# Side-chain changes in a minibinder against a DUF458 protein

The starting design was an 82-residue helical minibinder that laid its first two helices against a DUF458 domain-containing protein from the Parcubacteria group. All structures and binding effects here were computed rather than measured, and they may be mistaken.

Target: MTLFSTPNRGGMTLSEVVADIACFVQSQPERFYKIIIGSDSEAASPAAIVTAVTVWRVGNGAVHFWTTAQERSFAVMRDRIWAEAIRSITLAQEVRGRLEVALGDDFFWDGNEVHVDIGTNGPTRELVDSVSGMIRGYNFVPVIKPYSFGASVVADRHT

Starting binder: MPYKKVGKKDKEFVKRQLKKLRKNLEEDDDEETKEAFVDYIASIVEVVGLKFTRKELRELAEEIFDIEDDEEVDEWVDRILS

Predicted starting complex, target first:
């Protein structure tokens, strides 16, 4: 069973995470909200990938939750980046589906973003089109360097 | 409850990440780009839920933007806190 943490509570199920998100949104349903999912990993062996969900009440705070999964060692950065992206998309799909049930069809998000720590000018530049294309294919908005703080700040903070 | 007090270690981590973000942008950006970047930093500070003091934000603004004018630093800090 995948367990999540938030800054002052651990051992949460996904159902508990979704309930907390729904309460956060329903306390001020007229505000603009973004859901941001990102992953980051350490170069440890075996690698641990942290995937974080951020729910941002734009201009009025945020909550976040993260889970850590033990992965195999990755010999190549490309495979690690793909593993991070797949974990982010998988969680994003699960969260979106459960929140649609909890909040109803009428609730509007200001964005459903998947953040990936890849960029056009770095060692991961060759992955930009393919990873971004996959994220768009699952109907999420890809955000890459330098604005991918859901990965580079929020998830990375908990590695 | 979107905000939680955290230790000095977490604040230093966030500061390092913000400095990296700044270096990924062109340093000769015009004023509109600088304002957009300040708004983006304000967003990150809000999202991570760290309670930075005004003094800490002043230090961050000076280090990231290399601003020596006290009035300009105060304007940037006000934007981040707003």
């Amino acid at each position: 069973m995948t367990l999540f943490s938030t800054p002052n509570r651990g051992g949460m199920t996904l159902s508990e995470v979704v309930a907390d998100i729904a309460c956060f949104v329903q306390s001020q349903p007229e505000r603009f909200y973004k859901i941001i999912i990102g992953s980051d990993s350490e170069a440890a062996s075996p690698a641990a990938i942290v995937t974080a969900v951020t729910v941002w009440r734009v201009g009025n705070g945020a909550v976040h939750f993260w889970t850590t999964a033990q992965e195999r060692s990755f010999a190549v950065m490309r495979d690690r980046i793909w593993a991070e992206a797949i974990r982010s998309i998988t969680l994003a799909q699960e969260v979106r589906g459960r929140l649609e049930v909890a909040l109803g069809d009428d609730f509007f998000w200001d964005g459903n973003e998947v953040h990936v720590d890849i960029g056009t000018n770095g060692p991961t530049r060759e992955l930009v089109d393919s990873v971004s294309g996959m994220i768009r294919g699952y109907n999420f908005v890809p955000v890459i360097k330098p604005y991918s703080f859901g990965a580079s700040v929020v998830a990375d903070r908990h590695t | 409850m979107p905000y939680k007090k955290v230790g000095k270690k977490d604040k230093e981590f966030v500061k390092r990440q913000l400095k990296k973000l700044r270096k990924n942008l062109e340093e000769d950006d015009d004023e509109e780009t600088k304002e957009a970047f300040v708004d983006y930093i304000a967003s990150i500070v809000e999202v991570v839920g760290l309670k930075f003091t005004r003094k800490e934000l002043r230090e961050l603004a000076e280090e990231i933007f290399d601003i020596e004018d006290d009035e300009e630093v105060d304007e940037w800090v006000d934007r981040i806190l707003s």

Along binder helix 1, Phe13 rested against the target's Asp156 and Arg157, Gln17 against Val153, and Leu21 and Leu25 against Pro146. On helix 2, Tyr40 lay on the target's Tyr147 and Phe149, while Ser43, Ile44 and Val47 together covered target Trp56, Ala62 and Phe149. Binder Glu46 hydrogen-bonded to the target around Gly59. Each mutant was compared with its parent, the best design up to that point.

## Glu46Met

Glu46Met made for a far worse predicted binder. The helix 2 glutamate had hydrogen-bonded to target Trp56 and the backbone of Gly59, Asn60 and Gly61; with methionine, no reliable binding mode emerged. A hydrophobic side chain probably suited these polar surroundings poorly.

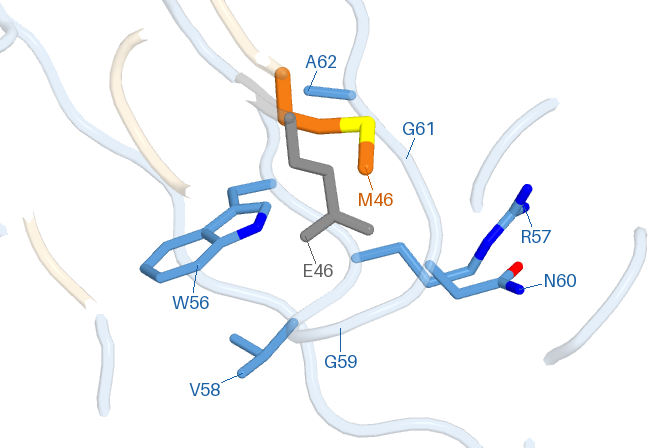
Glu46Met beside target Trp56 and Gly59 to Ala62, with the old side chain gray, the new one orange and target residues blue. Each close-up shows one of several predicted models, with close polar atoms joined by dashes; only those that persist from model to model count as bonds in the text.

## Asp10Ala

With Asp10Ala, the modelled interaction was disfavoured. The aspartate, on helix 1, had only grazed target Arg157, yet the mutant could not be placed with confidence. Losing a negative charge near that arginine may have mattered, since electrostatic attraction reaches beyond direct contact.

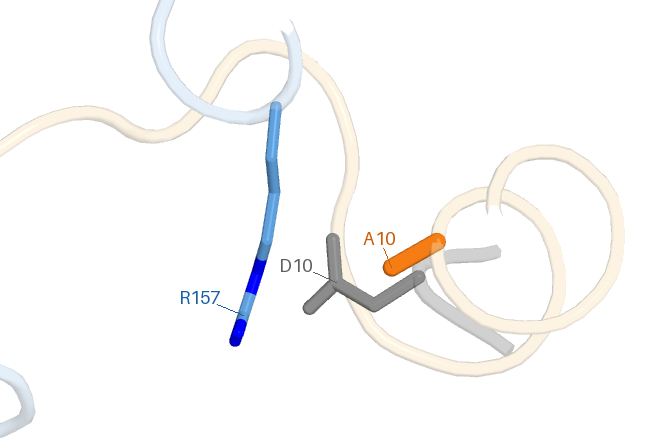
Asp10Ala with target Arg157.

## Asp28Glu + Asp30Phe

Asp28Glu + Asp30Phe was a predicted loss for binding. Neither aspartate, both in the loop after binder helix 1, had kept up a contact with the target, and the mutant's position was uncertain. The contacts did not explain the loss.

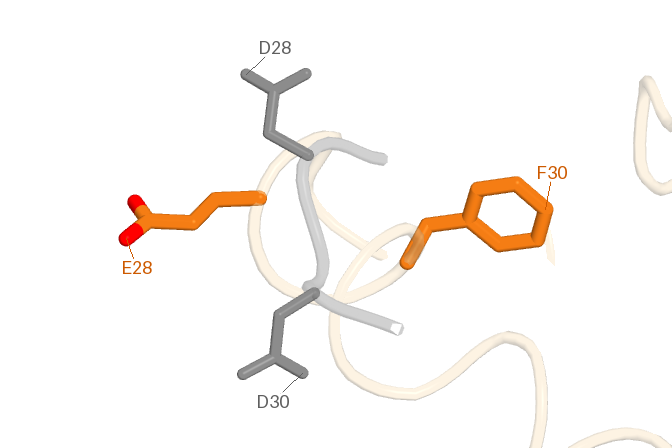
Asp28Glu + Asp30Phe laid onto the parent's pose, with no target residue near enough to draw.

## Gln17Ser + Leu50Trp

The computed verdict on Gln17Ser + Leu50Trp was detrimental. Binder Gln17 had leaned on target Val153, and Leu50, in a binder loop, had brushed Arg157. The mutant found no convincing seat. Serine may have been too short or tryptophan too bulky, but the pair could not be separated.

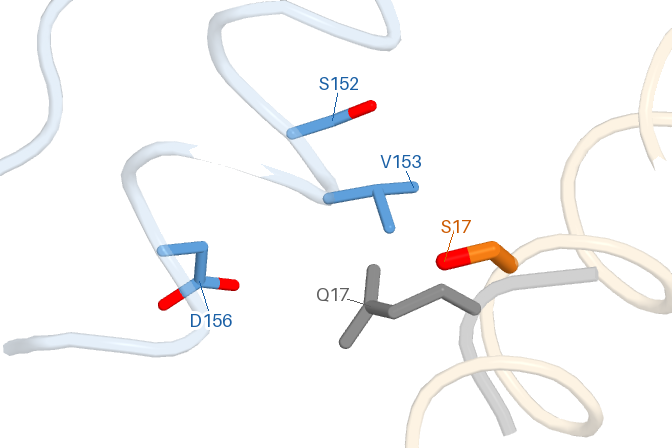
Gln17Ser laid onto the parent's pose, near target Ser152, Val153 and Asp156.

## Phe13Asn + Val47Phe

Grafting Phe13Asn + Val47Phe onto the parent greatly loosened its predicted grip. One change removed the ring lying against target Asp156 and Arg157. The other put a ring where a small valine had fitted among target Trp56, Ala62 and Phe149. Lost packing, crowding or both could explain why no dependable complex resulted.

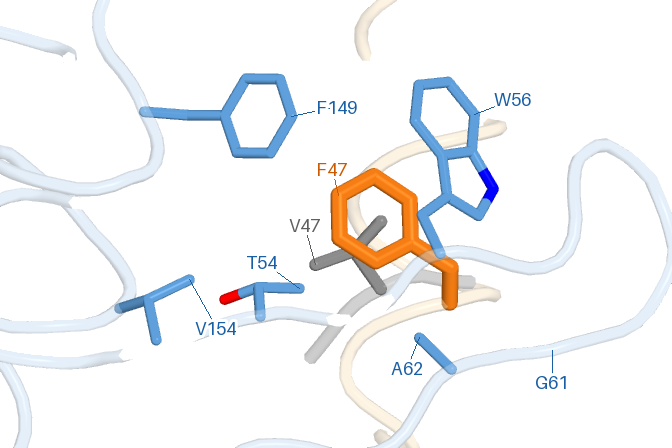
Val47Phe laid onto the parent's pose, among target Trp56, Ala62, Phe149 and Val154.

## Pro2Trp + Tyr3Gln + Tyr40Gln

Pro2Trp + Tyr3Gln + Tyr40Gln made for a better predicted binder and became the parent. On helix 2, Gln40 stayed against target Tyr147, gave up Phe149, and hydrogen-bonded to the backbone of Pro146, whereas tyrosine had used that of Tyr147. At the binder's previously unengaged N-terminus, Trp2 just reached target Asn8 and Gln3 made no lasting contact. This mutant alone could not say which change helped.

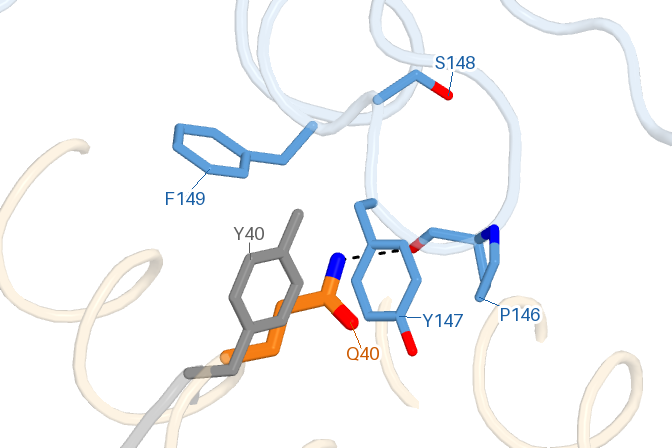
Tyr40Gln beside target Pro146, Tyr147 and Phe149.

## Glu46Leu + Val47Phe

Under Glu46Leu + Val47Phe, the computed interaction was strongly disfavoured. These helix 2 neighbours had supplied hydrogen bonds around target Gly59 and compact packing against Trp56, Ala62 and Phe149; the mutant had no well-defined placement. A nonpolar residue at 46 and a ring at 47 had each now appeared in two large losses, although the ring had never been tested alone.

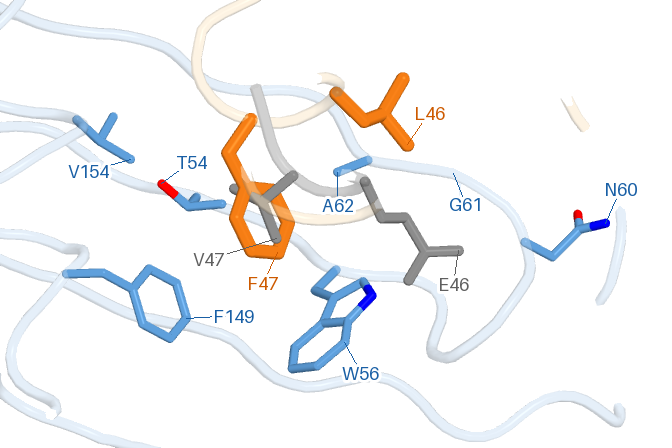
Glu46Leu + Val47Phe with target Trp56, Asn60, Ala62 and Phe149.

## Ser43His + Val48Asn

Ser43His + Val48Asn was a large loss for predicted binding. On helix 2, Ser43 had sat against target Trp56, and the Val48 backbone had hydrogen-bonded to target Arg157. No trustworthy arrangement remained. Histidine may have crowded the tryptophan, or asparagine, polar and a poor helix former, may have unsettled the helix end.

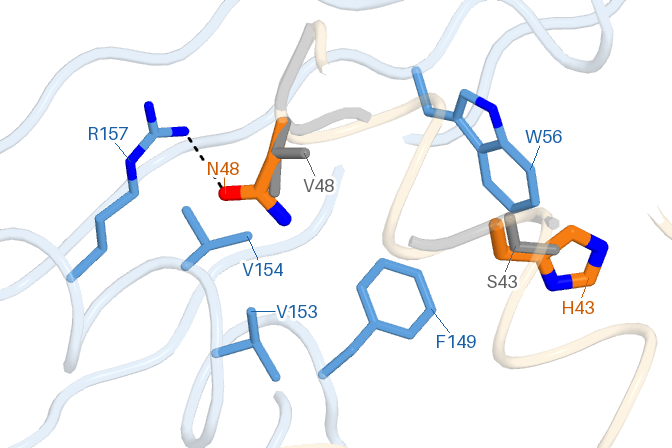
Ser43His + Val48Asn with target Trp56, Phe149, Val153 and Arg157.

## Asp28Glu + Asp30Phe on the Trp2-containing parent

On this parent, Asp28Glu + Asp30Phe was predicted to be beneficial, and both changes were carried forward. Where the loop aspartates had been unengaged, Glu28 hydrogen-bonded to target Tyr147, perhaps through its longer reach, though Phe30 found no consistent partner.

The whole binder also shifted. Its Arg16 gained a salt bridge to target Asp156, Asn24 met Pro146, and Ala36 met Tyr147. In exchange, binder Phe13 left Asp156, Leu21 left Pro146, and Ile44 left Phe149. The same pair had hurt the starting design, so its value depended on the surrounding sequence.

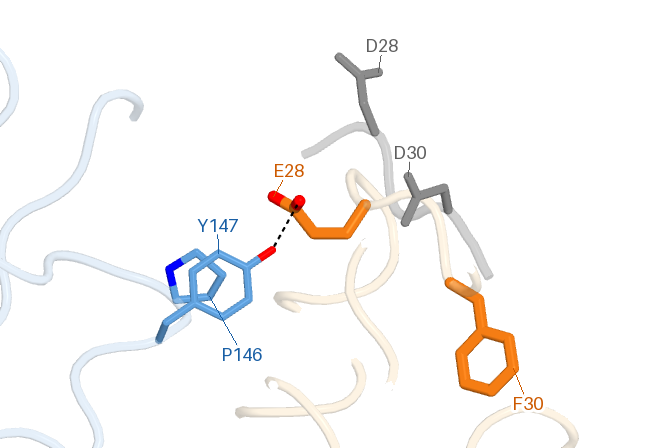
Asp28Glu + Asp30Phe near target Pro146 and Tyr147, with the old binder laid onto the new pose.

## Ser43Ala + Glu46Pro

Adding Ser43Ala + Glu46Pro sharply weakened the parent's modelled hold. In the shifted pose, binder Ser43 had touched target Trp56, Phe149 and Val153, while Glu46 had lain against Ala62 and hydrogen-bonded to His64. The mutant could not be reliably positioned. Proline lacks the amide hydrogen a helix needs, making it the likelier culprit, though alanine was not tested separately.

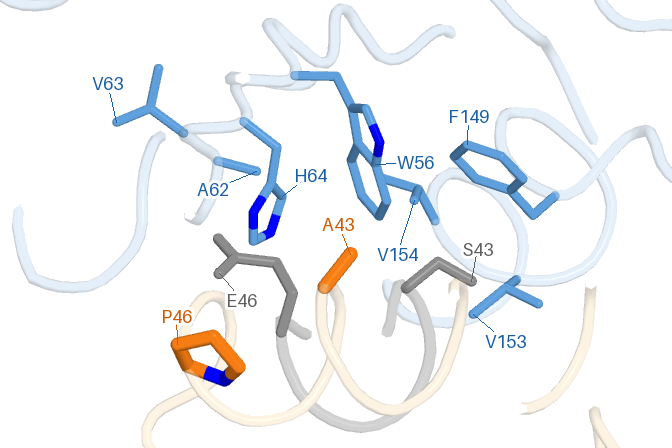
Ser43Ala + Glu46Pro laid onto the parent's pose, with target Trp56, Ala62, His64 and Phe149.

## Gln40Tyr

Gln40Tyr made for a better binder in the prediction, so the original tyrosine was carried forward. Glutamine had by now been contacting target Tyr147 and Phe149, with a hydrogen bond to the Tyr147 backbone. Tyrosine kept both neighbours, added Val153 and hydrogen-bonded to Ser152 instead. Its ring probably covered this largely hydrophobic patch better while still offering a polar tip.

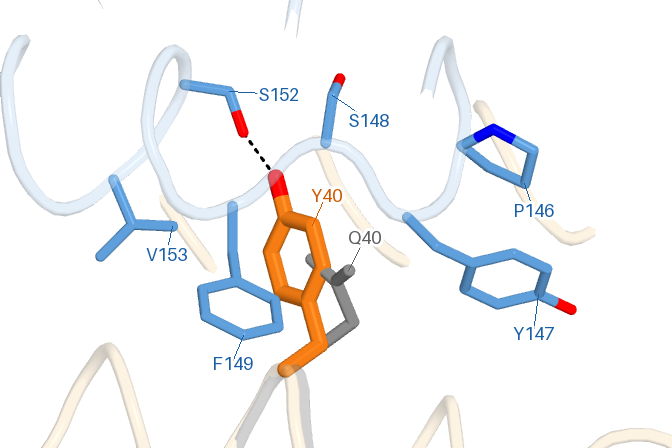
Gln40Tyr among target Tyr147, Phe149, Ser152 and Val153.

## Thr33Phe + Tyr40Phe + Ile44Leu

With Thr33Phe + Tyr40Phe + Ile44Leu, the predicted interaction was disfavoured. Binder loop position 33 still touched target Tyr147, and position 44 still touched Val153. Phe40 retained target Phe149 and Val153 but lost Tyr147 and the bond to Ser152. New packing by binder Phe37, Asp39 and Glu46, on Tyr147, Phe149 and His64 respectively, did not compensate. The missing hydroxyl was a plausible cause, though it was not isolated.

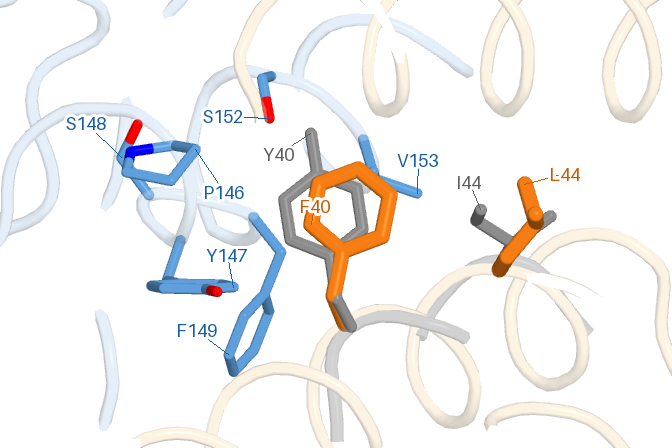
Tyr40Phe + Ile44Leu with target Tyr147, Phe149, Ser152 and Val153.

## Trp2Pro

Trp2Pro was a large loss for computed binding. The tryptophan, near the binder's N-terminus, had held no persistent target contact in this parent, yet restoring proline left the complex poorly defined. The contacts offered no explanation. Together with Gln40Tyr, the result hinted that Trp2 had contributed to the gain when it first arrived.

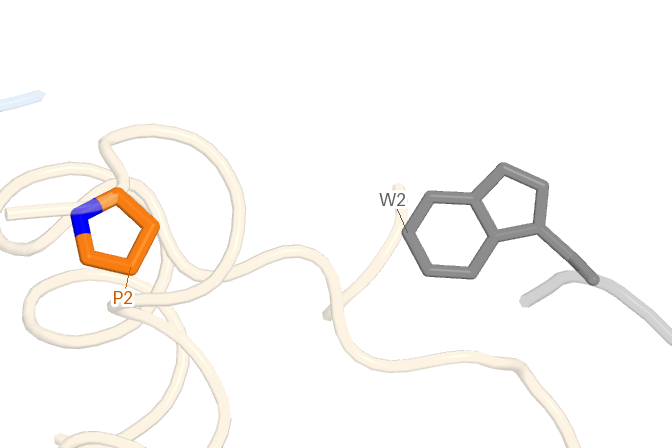
Trp2Pro laid onto the parent's pose, with no target residue close enough to show.

## Gln17Met + Ala42Leu

The modelled verdict on Gln17Met + Ala42Leu was severely detrimental. Binder Gln17 had hydrogen-bonded to target Asp156 and the Ser152 backbone while touching Val153, and Ala42 on helix 2 had abutted target Trp56. No clear binding mode survived. Methionine could not replace the amide's bonds, and leucine may have been too large beside the tryptophan; either could have been responsible.

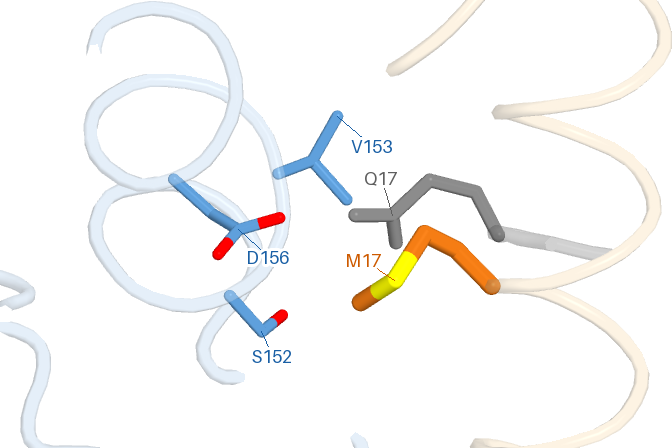
Gln17Met with target Ser152, Val153 and Asp156.

## Lys20Thr + Thr33Leu

Putting Lys20Thr + Thr33Leu into the parent greatly loosened its expected grip. Lys20 on helix 1 had hydrogen-bonded to the backbone of target Ser152, and binder Thr33 had rested on Tyr147. The mutant's orientation was unresolved. Threonine was probably too short to stand in for lysine, although the leucine could also have contributed.

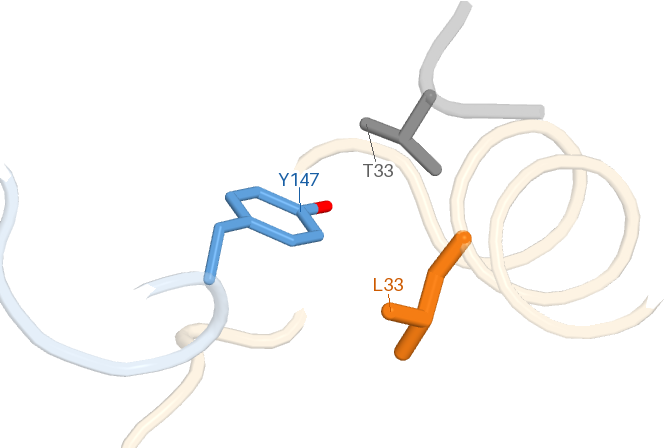
Thr33Leu laid onto the parent's pose beside target Tyr147.

## Glu46Asn + Phe65Met

Glu46Asn + Phe65Met made for a better predicted binder and was kept. Asn46 only skimmed target Ala62 and His64, giving up glutamate's hydrogen bond to the histidine. Position 65, on binder helix 3, had no sustained contact before or after. The gains appeared elsewhere: the binder's Glu27 backbone bonded to target Asn121, and its Glu28 bonded to Thr120 and lay against Lys145. Neither change could be credited alone, but position 46 evidently needed no charge in this pose.

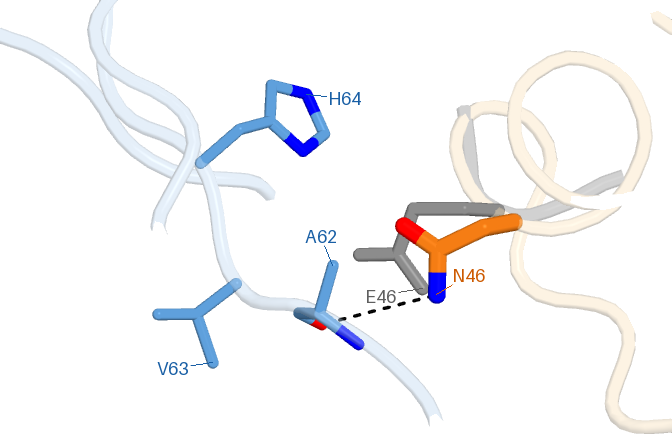
Glu46Asn beside target Ala62, Val63 and His64.

## The resulting design and what the target favoured

The best design was that last mutant, predicted to bind far better than the start. It carried Pro2Trp + Tyr3Gln + Asp28Glu + Asp30Phe + Glu46Asn + Phe65Met, and its interface was modelled with confidence.

Final binder: MWQKKVGKKDKEFVKRQLKKLRKNLEEEDFEETKEAFVDYIASIVNVVGLKFTRKELRELAEEIMDIEDDEEVDEWVDRILS

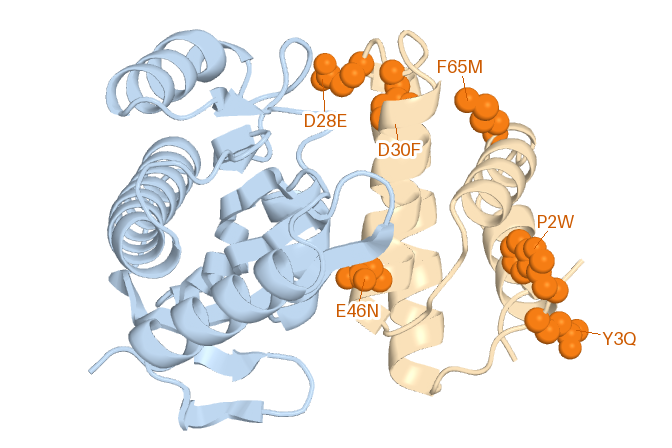
The final complex, with the target pale blue, the binder pale orange and side chains that differ from the start as orange spheres.

At the centre of the interface, the predictions favoured tyrosine at binder position 40, its ring against target Pro146, Tyr147, Phe149 and Val153, with a hydrogen bond to Ser152. Around it they favoured compact side chains: Ala42 and Ser43 against target Trp56, and Val47 against His64, Val153, Val154 and Arg157. Every mutant that enlarged one of these three fared far worse, though always alongside another change. Position 46 did best with polar residues, and poorly in mutants bearing methionine, leucine or proline.

On helix 1, the favoured design kept charged and hydrogen-bonding side chains beside Phe13. Binder Asp10 paired with target Arg157, while Arg16, Gln17 and Lys20 converged on target Asp156. Mutants that shortened positions 10, 17 or 20, or made them nonpolar, all lost ground.

In the following loop, the predictions favoured Glu28 reaching target Thr120 and Lys145, and Phe30 finally resting on target Pro146 and Tyr147, but that pair helped only after other changes were in place. They also favoured keeping binder Trp2, a warning against treating a residue as dispensable just because it shows no lasting contact.